Designing a minibinder against elongation factor Ts

How does a small protein grip a surface crowded with lysines and arginines? Their charged tips favor water, while their long stems offer nonpolar surface. Our site, on elongation factor Ts from Bacillota, mixes these flexible side chains with hydrophobic and acidic ones.

The target sequence is: MGGRIGVLTVVEGSTDEEAARDVAMHIAAINPKYVSSEQVSEEEINHEREVLKQQALNEGKPENIVEKMVEGRLRKYLQEICAVDQDFVKNPDVTVEAFLKTKGGKLVDFVRYEVGEGMEKTRRKLCG

Our 65-residue binder starts as: GSGENKNYRWELEERDGKWYIRFQEKHMPPIDLEANSKEELIEMLRHFEPDYPEVIDDILEYLQQ

This is the structural model for those sequences.
């Protein structure tokens, strides 16, 4: 049996089970790190901001626009790692948060894992 | 000048010899730029193309007219 992606979600509110499964499929496909930007520490945000600033300067971007570019890139980074802020894979016109809100729901937590032959063991052997 | 569709919007104004633009694409935050010439504005805009590809292409096409 090959590895399979499993996702368990915690949705508060009156959401149907189909909506919860659709969001679980989204999380399985996209692999976000967090539910929302509220879970990202100020330390991680500030670290990423500095990384993005150094990248822009190393690319030769003018100092007068670097701060504006970094703010935009930081927002994009947070969108890429936070489930609720991602464009919903089933309907990219809305975010995951907006989709769940139409169902009266809010994503509070999730767990994404790989079963079968084990994602952790497979990935670590590739590094070794 | 201005442009808008479901994916982006932008507004450009020339005032007292200075150029002001605001642009936004998808769910990204809006960016405000000001420049002392059209050429300077174009140079600044080119740096944003990787992050705002569709709106910047539209703005640059407009500025070439």
């Amino acid at each position: 049996m090959g590895g399979r992606i499993g996702v368990l979600t915690v949705v508060e509110g009156s959401t149907d089970e189909e909506a919860a499964r659709d969001v679980a499929m989204h999380i399985a496909a996209i692999n976000p790190k967090y539910v929302s930007s509220e879970q990202v520490s100020e330390e991680e945000i500030n670290h990423e901001r500095e990384v993005l600033k150094q990248q822009a300067l190393n690319e030769g971007k003018p100092e007068n626009i670097v701060e504006k570019m970094v703010e935009g890139r930081l927002r994009k980074y947070l969108q890429e790692i936070c489930a609720v802020d991602q464009d919903f894979v089933k309907n990219p016109d809305v975010t995951v948060e907006a989709f769940l809100k139409t169902k009266g729901g809010k994503l509070v937590d999730f767990v994404r894992y790989e079963v079968g032959e084990g994602m952790e063991k497979t990935r670590r052997k590739l590094c070794g | 000048g201005s442009g808008e569709n479901k994916n982006y919007r932008w507004e450009l104004e020339e005032r007292d010899g200075k150029w002001y633009i605001r642009f936004q694409e998808k769910h990204m935050p809006p960016i405000d730029l000001e420049a002392n010439s059209k050429e300077e504005l174009i140079e600044m805009l080119r740096h944003f193309e990787p992050d705002y590809p569709e709106v910047i292409d539209d703005i640059l096409e407009y500025l070439q007219q």

Every structure and outcome here comes from computation, with nothing measured at the bench. Each round mutates the best binder so far, which we call the reference.

1. We begin with alanine in place of Pro29, methionine in place of Phe48 and serine in place of Asp51. Predicted affinity is far lower than the reference's, and no reliable pose emerges. In the reference, Pro29 rests on target Gly72 and Arg75, Phe48 covers target Ile65, Lys68 and Met69, and Asp51 pairs with target Arg73. Disturbing any of these could be responsible.

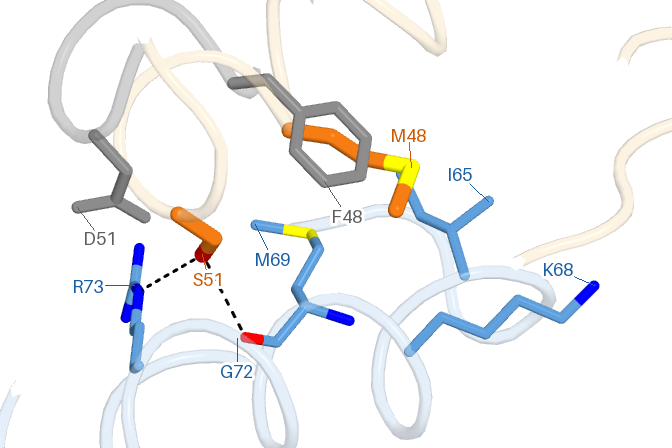
Methionine in place of Phe48 and serine in place of Asp51 near target Ile65, Met69 and Arg73, with old side chains gray, new ones orange and target residues blue. In every panel, a dashed line is a polar contact in that particular model; only those that persist from model to model count as bonds in the text.

2. According to the model, histidine in place of Phe48 greatly decreases binding. The binder cannot be placed with confidence. Histidine is smaller and more polar than phenylalanine, so it probably makes a poor cover for target Ile65 and Met69.

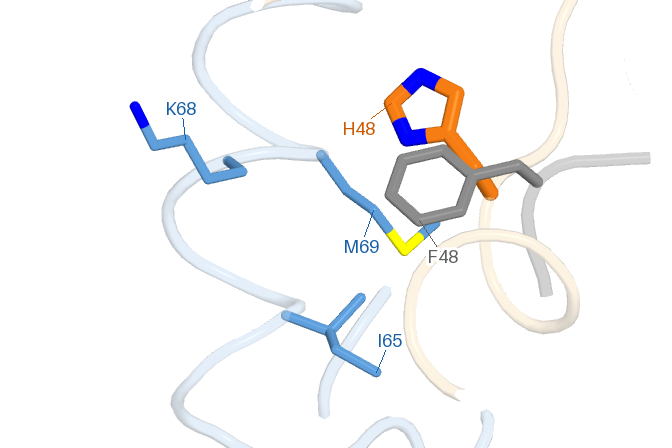
Histidine in place of Phe48, with target Ile65, Lys68 and Met69.

3. With serine in place of Pro29, methionine in place of Leu33 and isoleucine in place of Phe48, the complex is predicted to form far less readily. Leu33 normally leans on target Lys68, but this variant's pose is uncertain. Branched isoleucine may be no substitute for a flat ring, although we cannot separate the mutations.

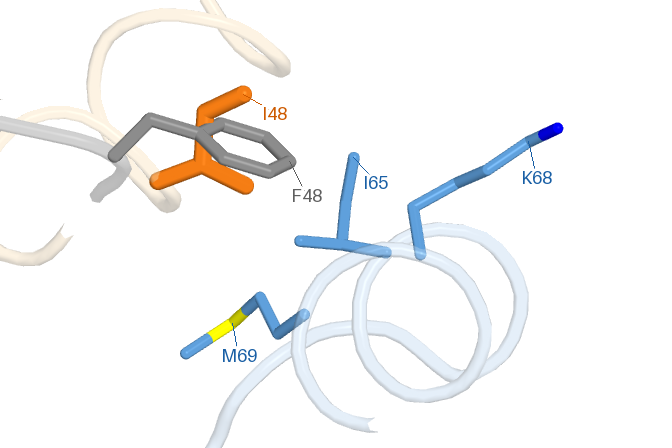
Isoleucine in place of Phe48, with target Ile65, Lys68 and Met69.

4. By the model's reckoning, alanine in place of Met44 gives about as good a binder as the reference. Methionine lies against target Ile65, whereas alanine hardly reaches it, so this contact seems dispensable. We keep the starting design.

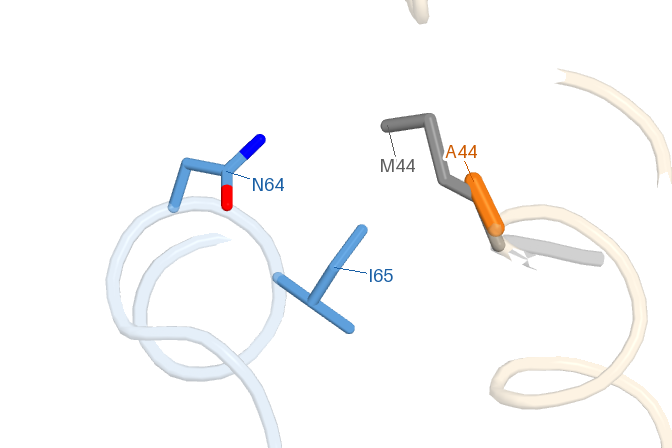
Alanine in place of Met44, with target Asn64 and Ile65.

5. With tyrosine in place of Leu33, the computed strength of binding grows. This strand position trades packing against target Lys68 for a light touch on Asn64 and Ile65. Elsewhere, binder Lys6 and Lys26 gain salt bridges to target Asp93 and Asp87, respectively, while binder Met44 and Phe48 lose some packing. The benefit may therefore be indirect. This variant becomes the reference.

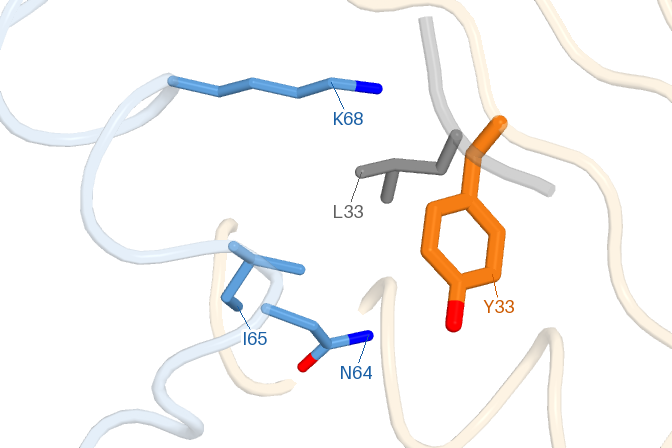
Tyrosine in place of Leu33, with target Asn64, Ile65 and Lys68.

6. The modeled complex suggests that tryptophan in place of Ile31 loosens binding. Isoleucine contacts target Lys68, and tryptophan reaches Ile65 and Met69 as well, but binder Asp32 loses its backbone hydrogen bond to target Lys68. The bulky ring may displace the strand.

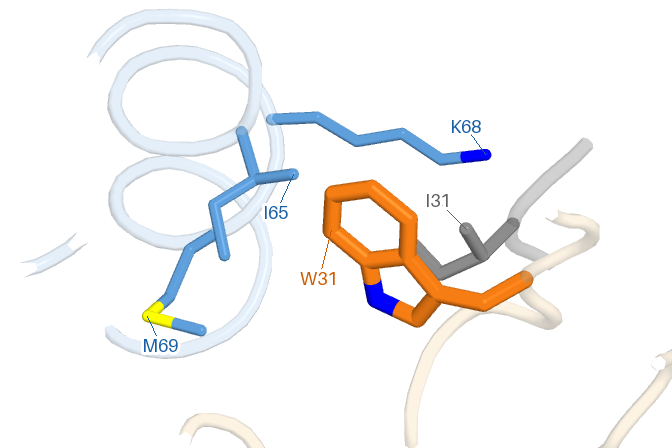
Tryptophan in place of Ile31, with target Ile65, Lys68 and Met69.

7. Next come leucine in place of Met28, methionine in place of Val55 and arginine in place of Glu61. Predicted affinity is higher, and we carry all three forward. Loop residue 28 shifts from target Gly72 and Lys76 to Arg75 and Lys76, although binder Lys26 loses its salt bridge. Leucine may suit those nonpolar stems, but the other mutations could contribute despite making no lasting target contact.

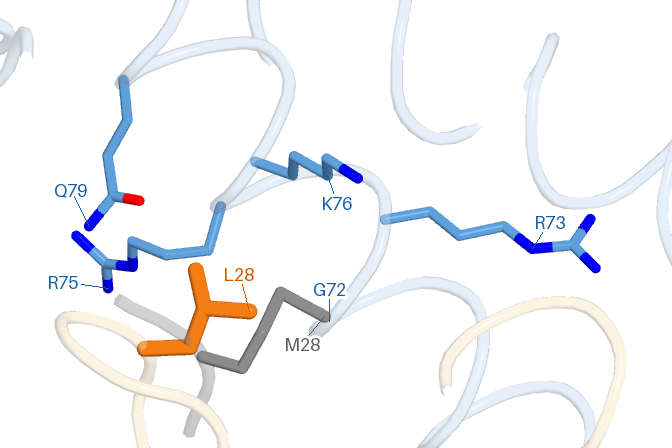
Leucine in place of Met28, with target Gly72, Arg75 and Lys76.

8. According to the model, glutamine in place of Leu28, proline in place of Asp32 and glutamate in place of Phe48 together sharply decrease binding. No trustworthy pose remains. Each is suspect: glutamine makes a packing residue polar, proline constrains a strand that hydrogen-bonds to target Lys68, and glutamate brings charge toward target Ile65 and Met69.

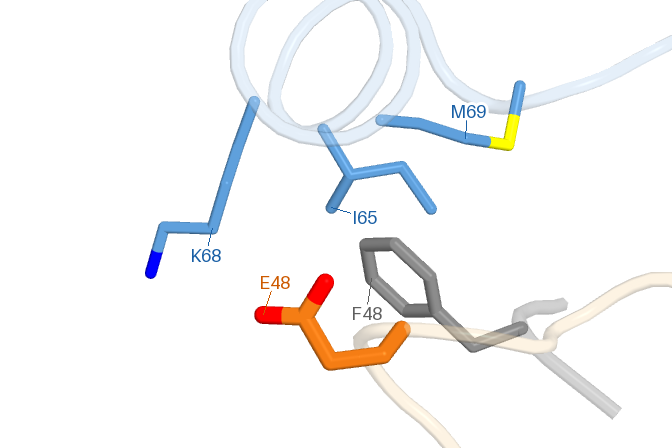
Glutamate in place of Phe48, with target Ile65, Lys68 and Met69.

9. With glycine in place of Ile31 and asparagine in place of Tyr33, the complex is expected to form less readily. Glycine gives up the packing against target Lys68. Asparagine only grazes that lysine, losing tyrosine's hydrogen bond to target Asn64 and its contact with Ile65. New hydrogen bonds from binder Lys26 and His27 apparently cannot compensate.

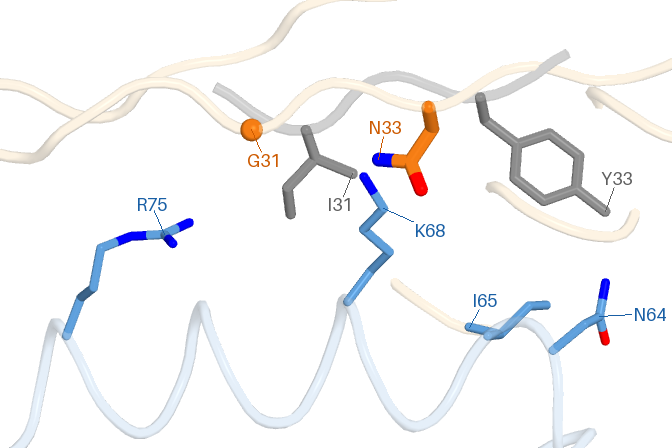
Glycine in place of Ile31 and asparagine in place of Tyr33, with target Asn64, Ile65 and Lys68.

10. By the model's reckoning, methionine in place of Tyr33 and leucine in place of Asp51 make a much weaker binder. Methionine loses the hydrogen bond to target Asn64 and just brushes Ile65. Leucine fits against target Gly72, Arg73 and Lys76 but cannot keep the salt bridge to Arg73. That lost charge pair is a plausible cause, though it is not tested alone.

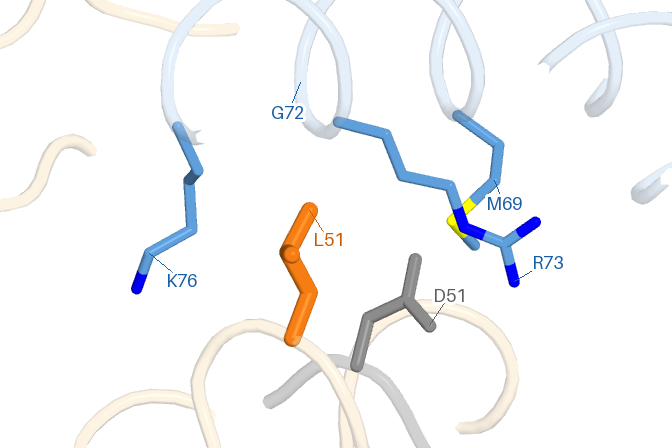
Leucine in place of Asp51, with target Gly72, Arg73 and Lys76.

11. With phenylalanine in place of Leu28, alanine in place of Asp32 and glutamate in place of Tyr52, predicted binding strength shrinks drastically. In the reference, Leu28 meets target Arg75 and Lys76, Asp32 bonds to target Lys68, and Tyr52 skims target Gly72. Without a dependable new pose, we cannot say which change matters.

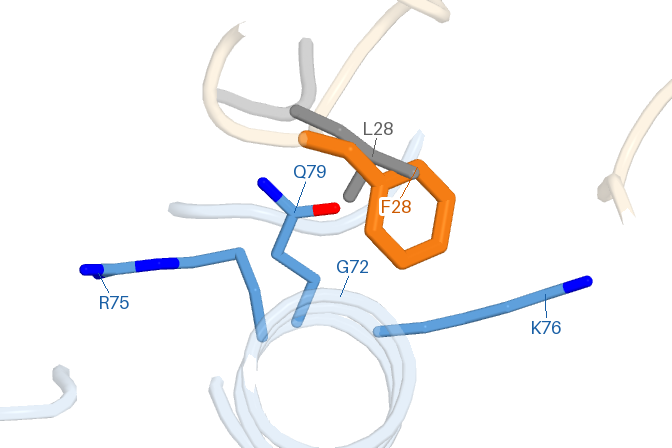
Phenylalanine in place of Leu28, laid onto the reference's pose beside target Arg75, Lys76 and Gln79.

12. The modeled complex suggests that asparagine in place of Lys26 leaves binding about the same. Neither residue holds a steady target contact in this comparison, which may explain the tolerance. Lysine stays.

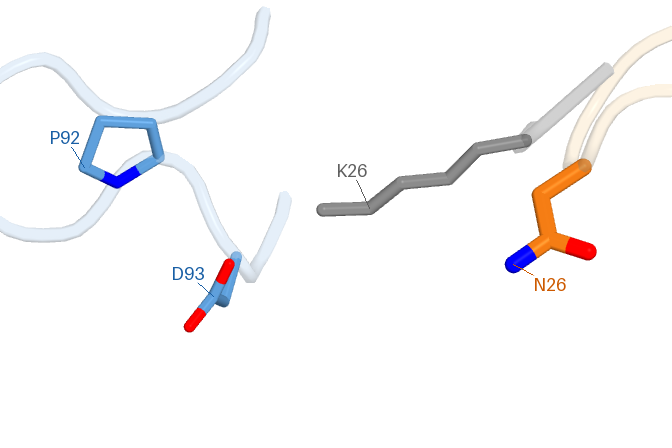
Asparagine in place of Lys26, with target Pro92 and Asp93.

13. Now we have leucine in place of Tyr33 and alanine in place of Ile59. Computed affinity is higher, making this the reference. Leucine leaves target Asn64 and Ile65 for Lys68, while binder Lys26 and His27 gain hydrogen bonds to target Asp87 and the backbone of Pro92 and Asp93. Position 59 has no persistent target contact before or after. Since round 5 favors tyrosine, either alanine helps indirectly or the preference at 33 depends on the surrounding sequence.

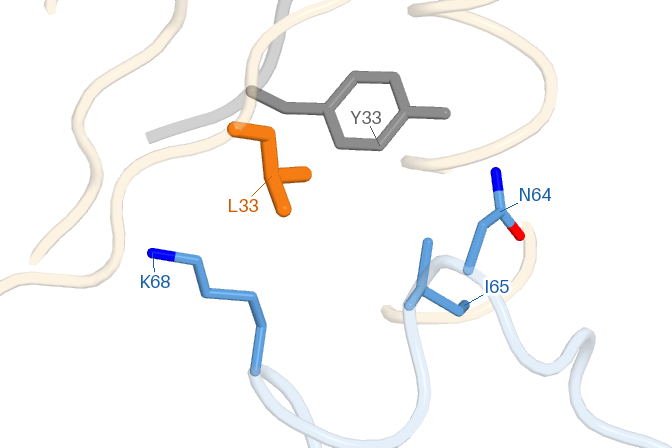
Leucine in place of Tyr33, with target Asn64, Ile65 and Lys68.

14. According to the model, phenylalanine in place of each of Leu28, Pro50 and Tyr52 greatly decreases binding. Position 28 still meets target Arg75, Lys76 and Gln79, and position 52 still meets Lys76. Position 50 loses a faint touch on target Lys61, and binder His27 leaves target Val94. These modest changes do not explain so large a drop.

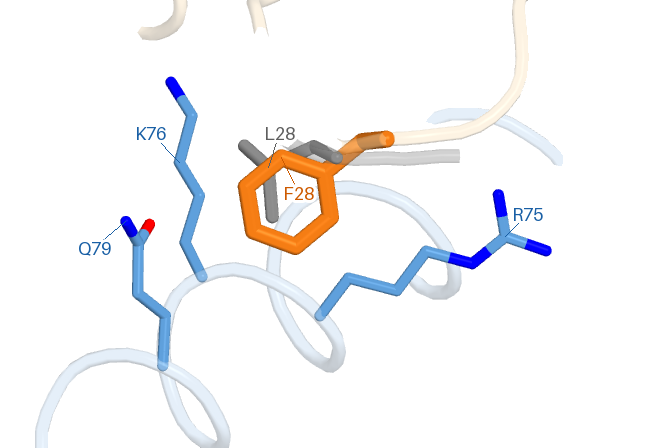
Phenylalanine in place of Leu28, with target Arg75, Lys76 and Gln79.

15. With glutamine in place of Ile31 and lysine in place of His47, the complex is predicted to form less readily. Glutamine replaces glancing contacts with a hydrogen bond to the backbone of target Lys68. Lysine keeps most of histidine's contacts but no longer packs against target Lys61. Charge repulsion there, or the cost of stripping water from glutamine, may outweigh the new bond.

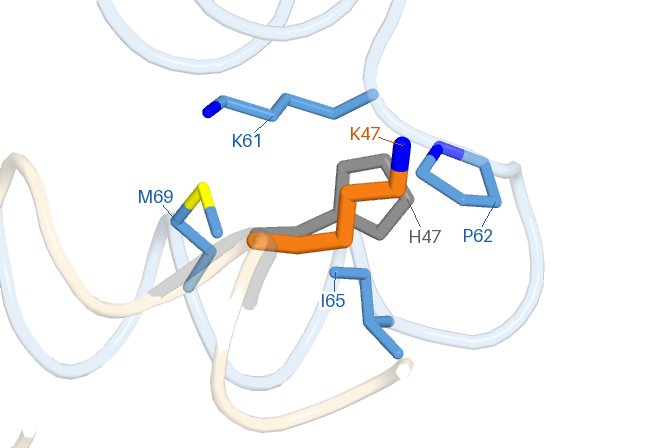
Lysine in place of His47, with target Lys61, Pro62 and Ile65.

16. By the model's reckoning, lysine in place of Arg46 and arginine in place of Glu49 give a weaker binder. Neither helix position engages the target steadily before or after, so contacts offer no explanation. Extra positive charge near a basic surface is one possibility.

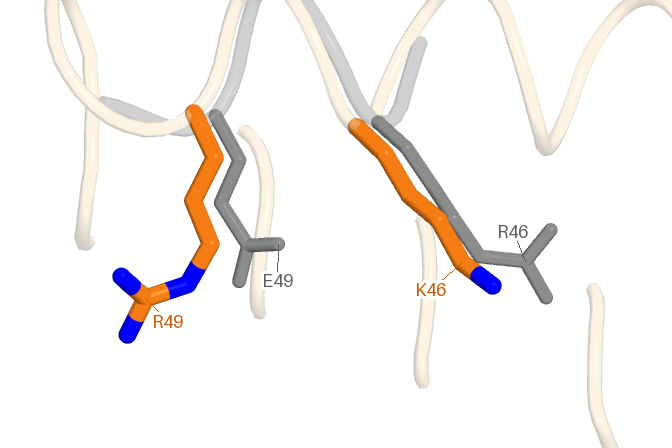
Lysine in place of Arg46 and arginine in place of Glu49, with no target residue close enough to draw.

17. With serine in place of Leu28, the computed strength of binding shrinks. Serine hydrogen-bonds to target Gln79 but gives up leucine's packing across Arg75, Lys76 and Gln79. Covering those stems appears to be worth more than the polar bond.

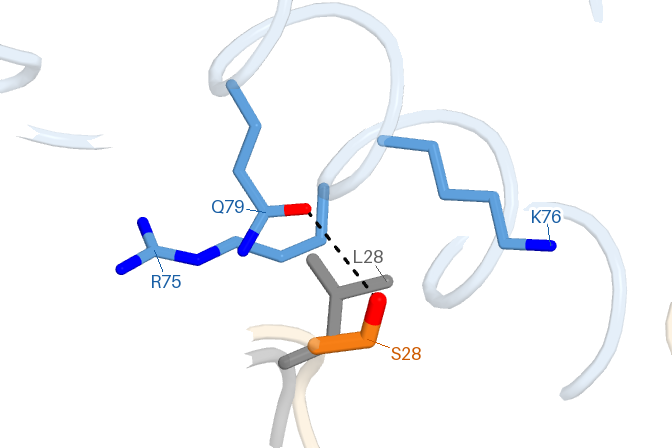
Serine in place of Leu28, with target Arg75, Lys76 and Gln79.

The best design overall comes from round 13: GSGENKNYRWELEERDGKWYIRFQEKHLPPIDLEANSKEELIEMLRHFEPDYPEMIDDALRYLQQ

It carries leucine in place of Met28, methionine in place of Val55, alanine in place of Ile59 and arginine in place of Glu61. Its interface is confidently modeled, and its predicted binding is far better than the starting design's.

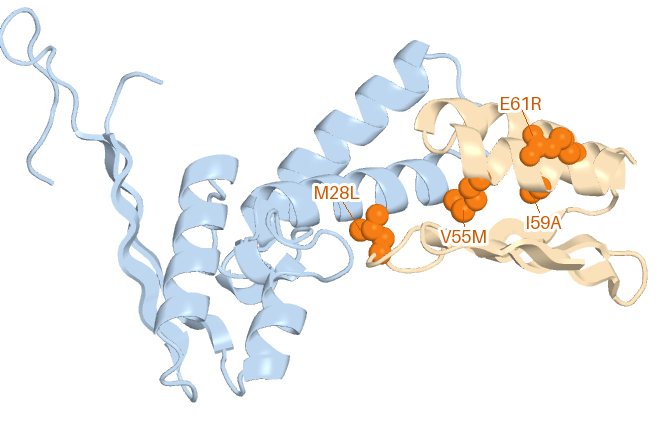
The whole final complex, with the target pale blue, the binder pale orange and side chains that differ from the start as orange spheres.

So what does this target want? The predictions favor nonpolar packing bordered by polar partners. The clearest cases are binder Phe48, a hydrophobic ring over target Ile65, Lys68 and Met69, and binder Leu28, a medium aliphatic side chain across target Arg75 and Lys76.

With less direct evidence, they favor keeping binder Asp51 paired with target Arg73, binder Pro29 against target Arg75, and binder His47 beside target Lys61 and Pro62. The binder strand from 31 to 33 seems best with isoleucine at 31, leucine or tyrosine at 33, and its backbone hydrogen bond to target Lys68 intact. Binder Lys6 and His27 supply polar partners for target Asp93 and Asp87, though neither is tested by mutation.

Binder positions 26 and 44 tolerate the replacements tried. The predictions argue against polar residues at 28 or 48 and excess bulk at 31 and, more tentatively, against phenylalanine at 28 or added positive charge on the helix facing this basic site.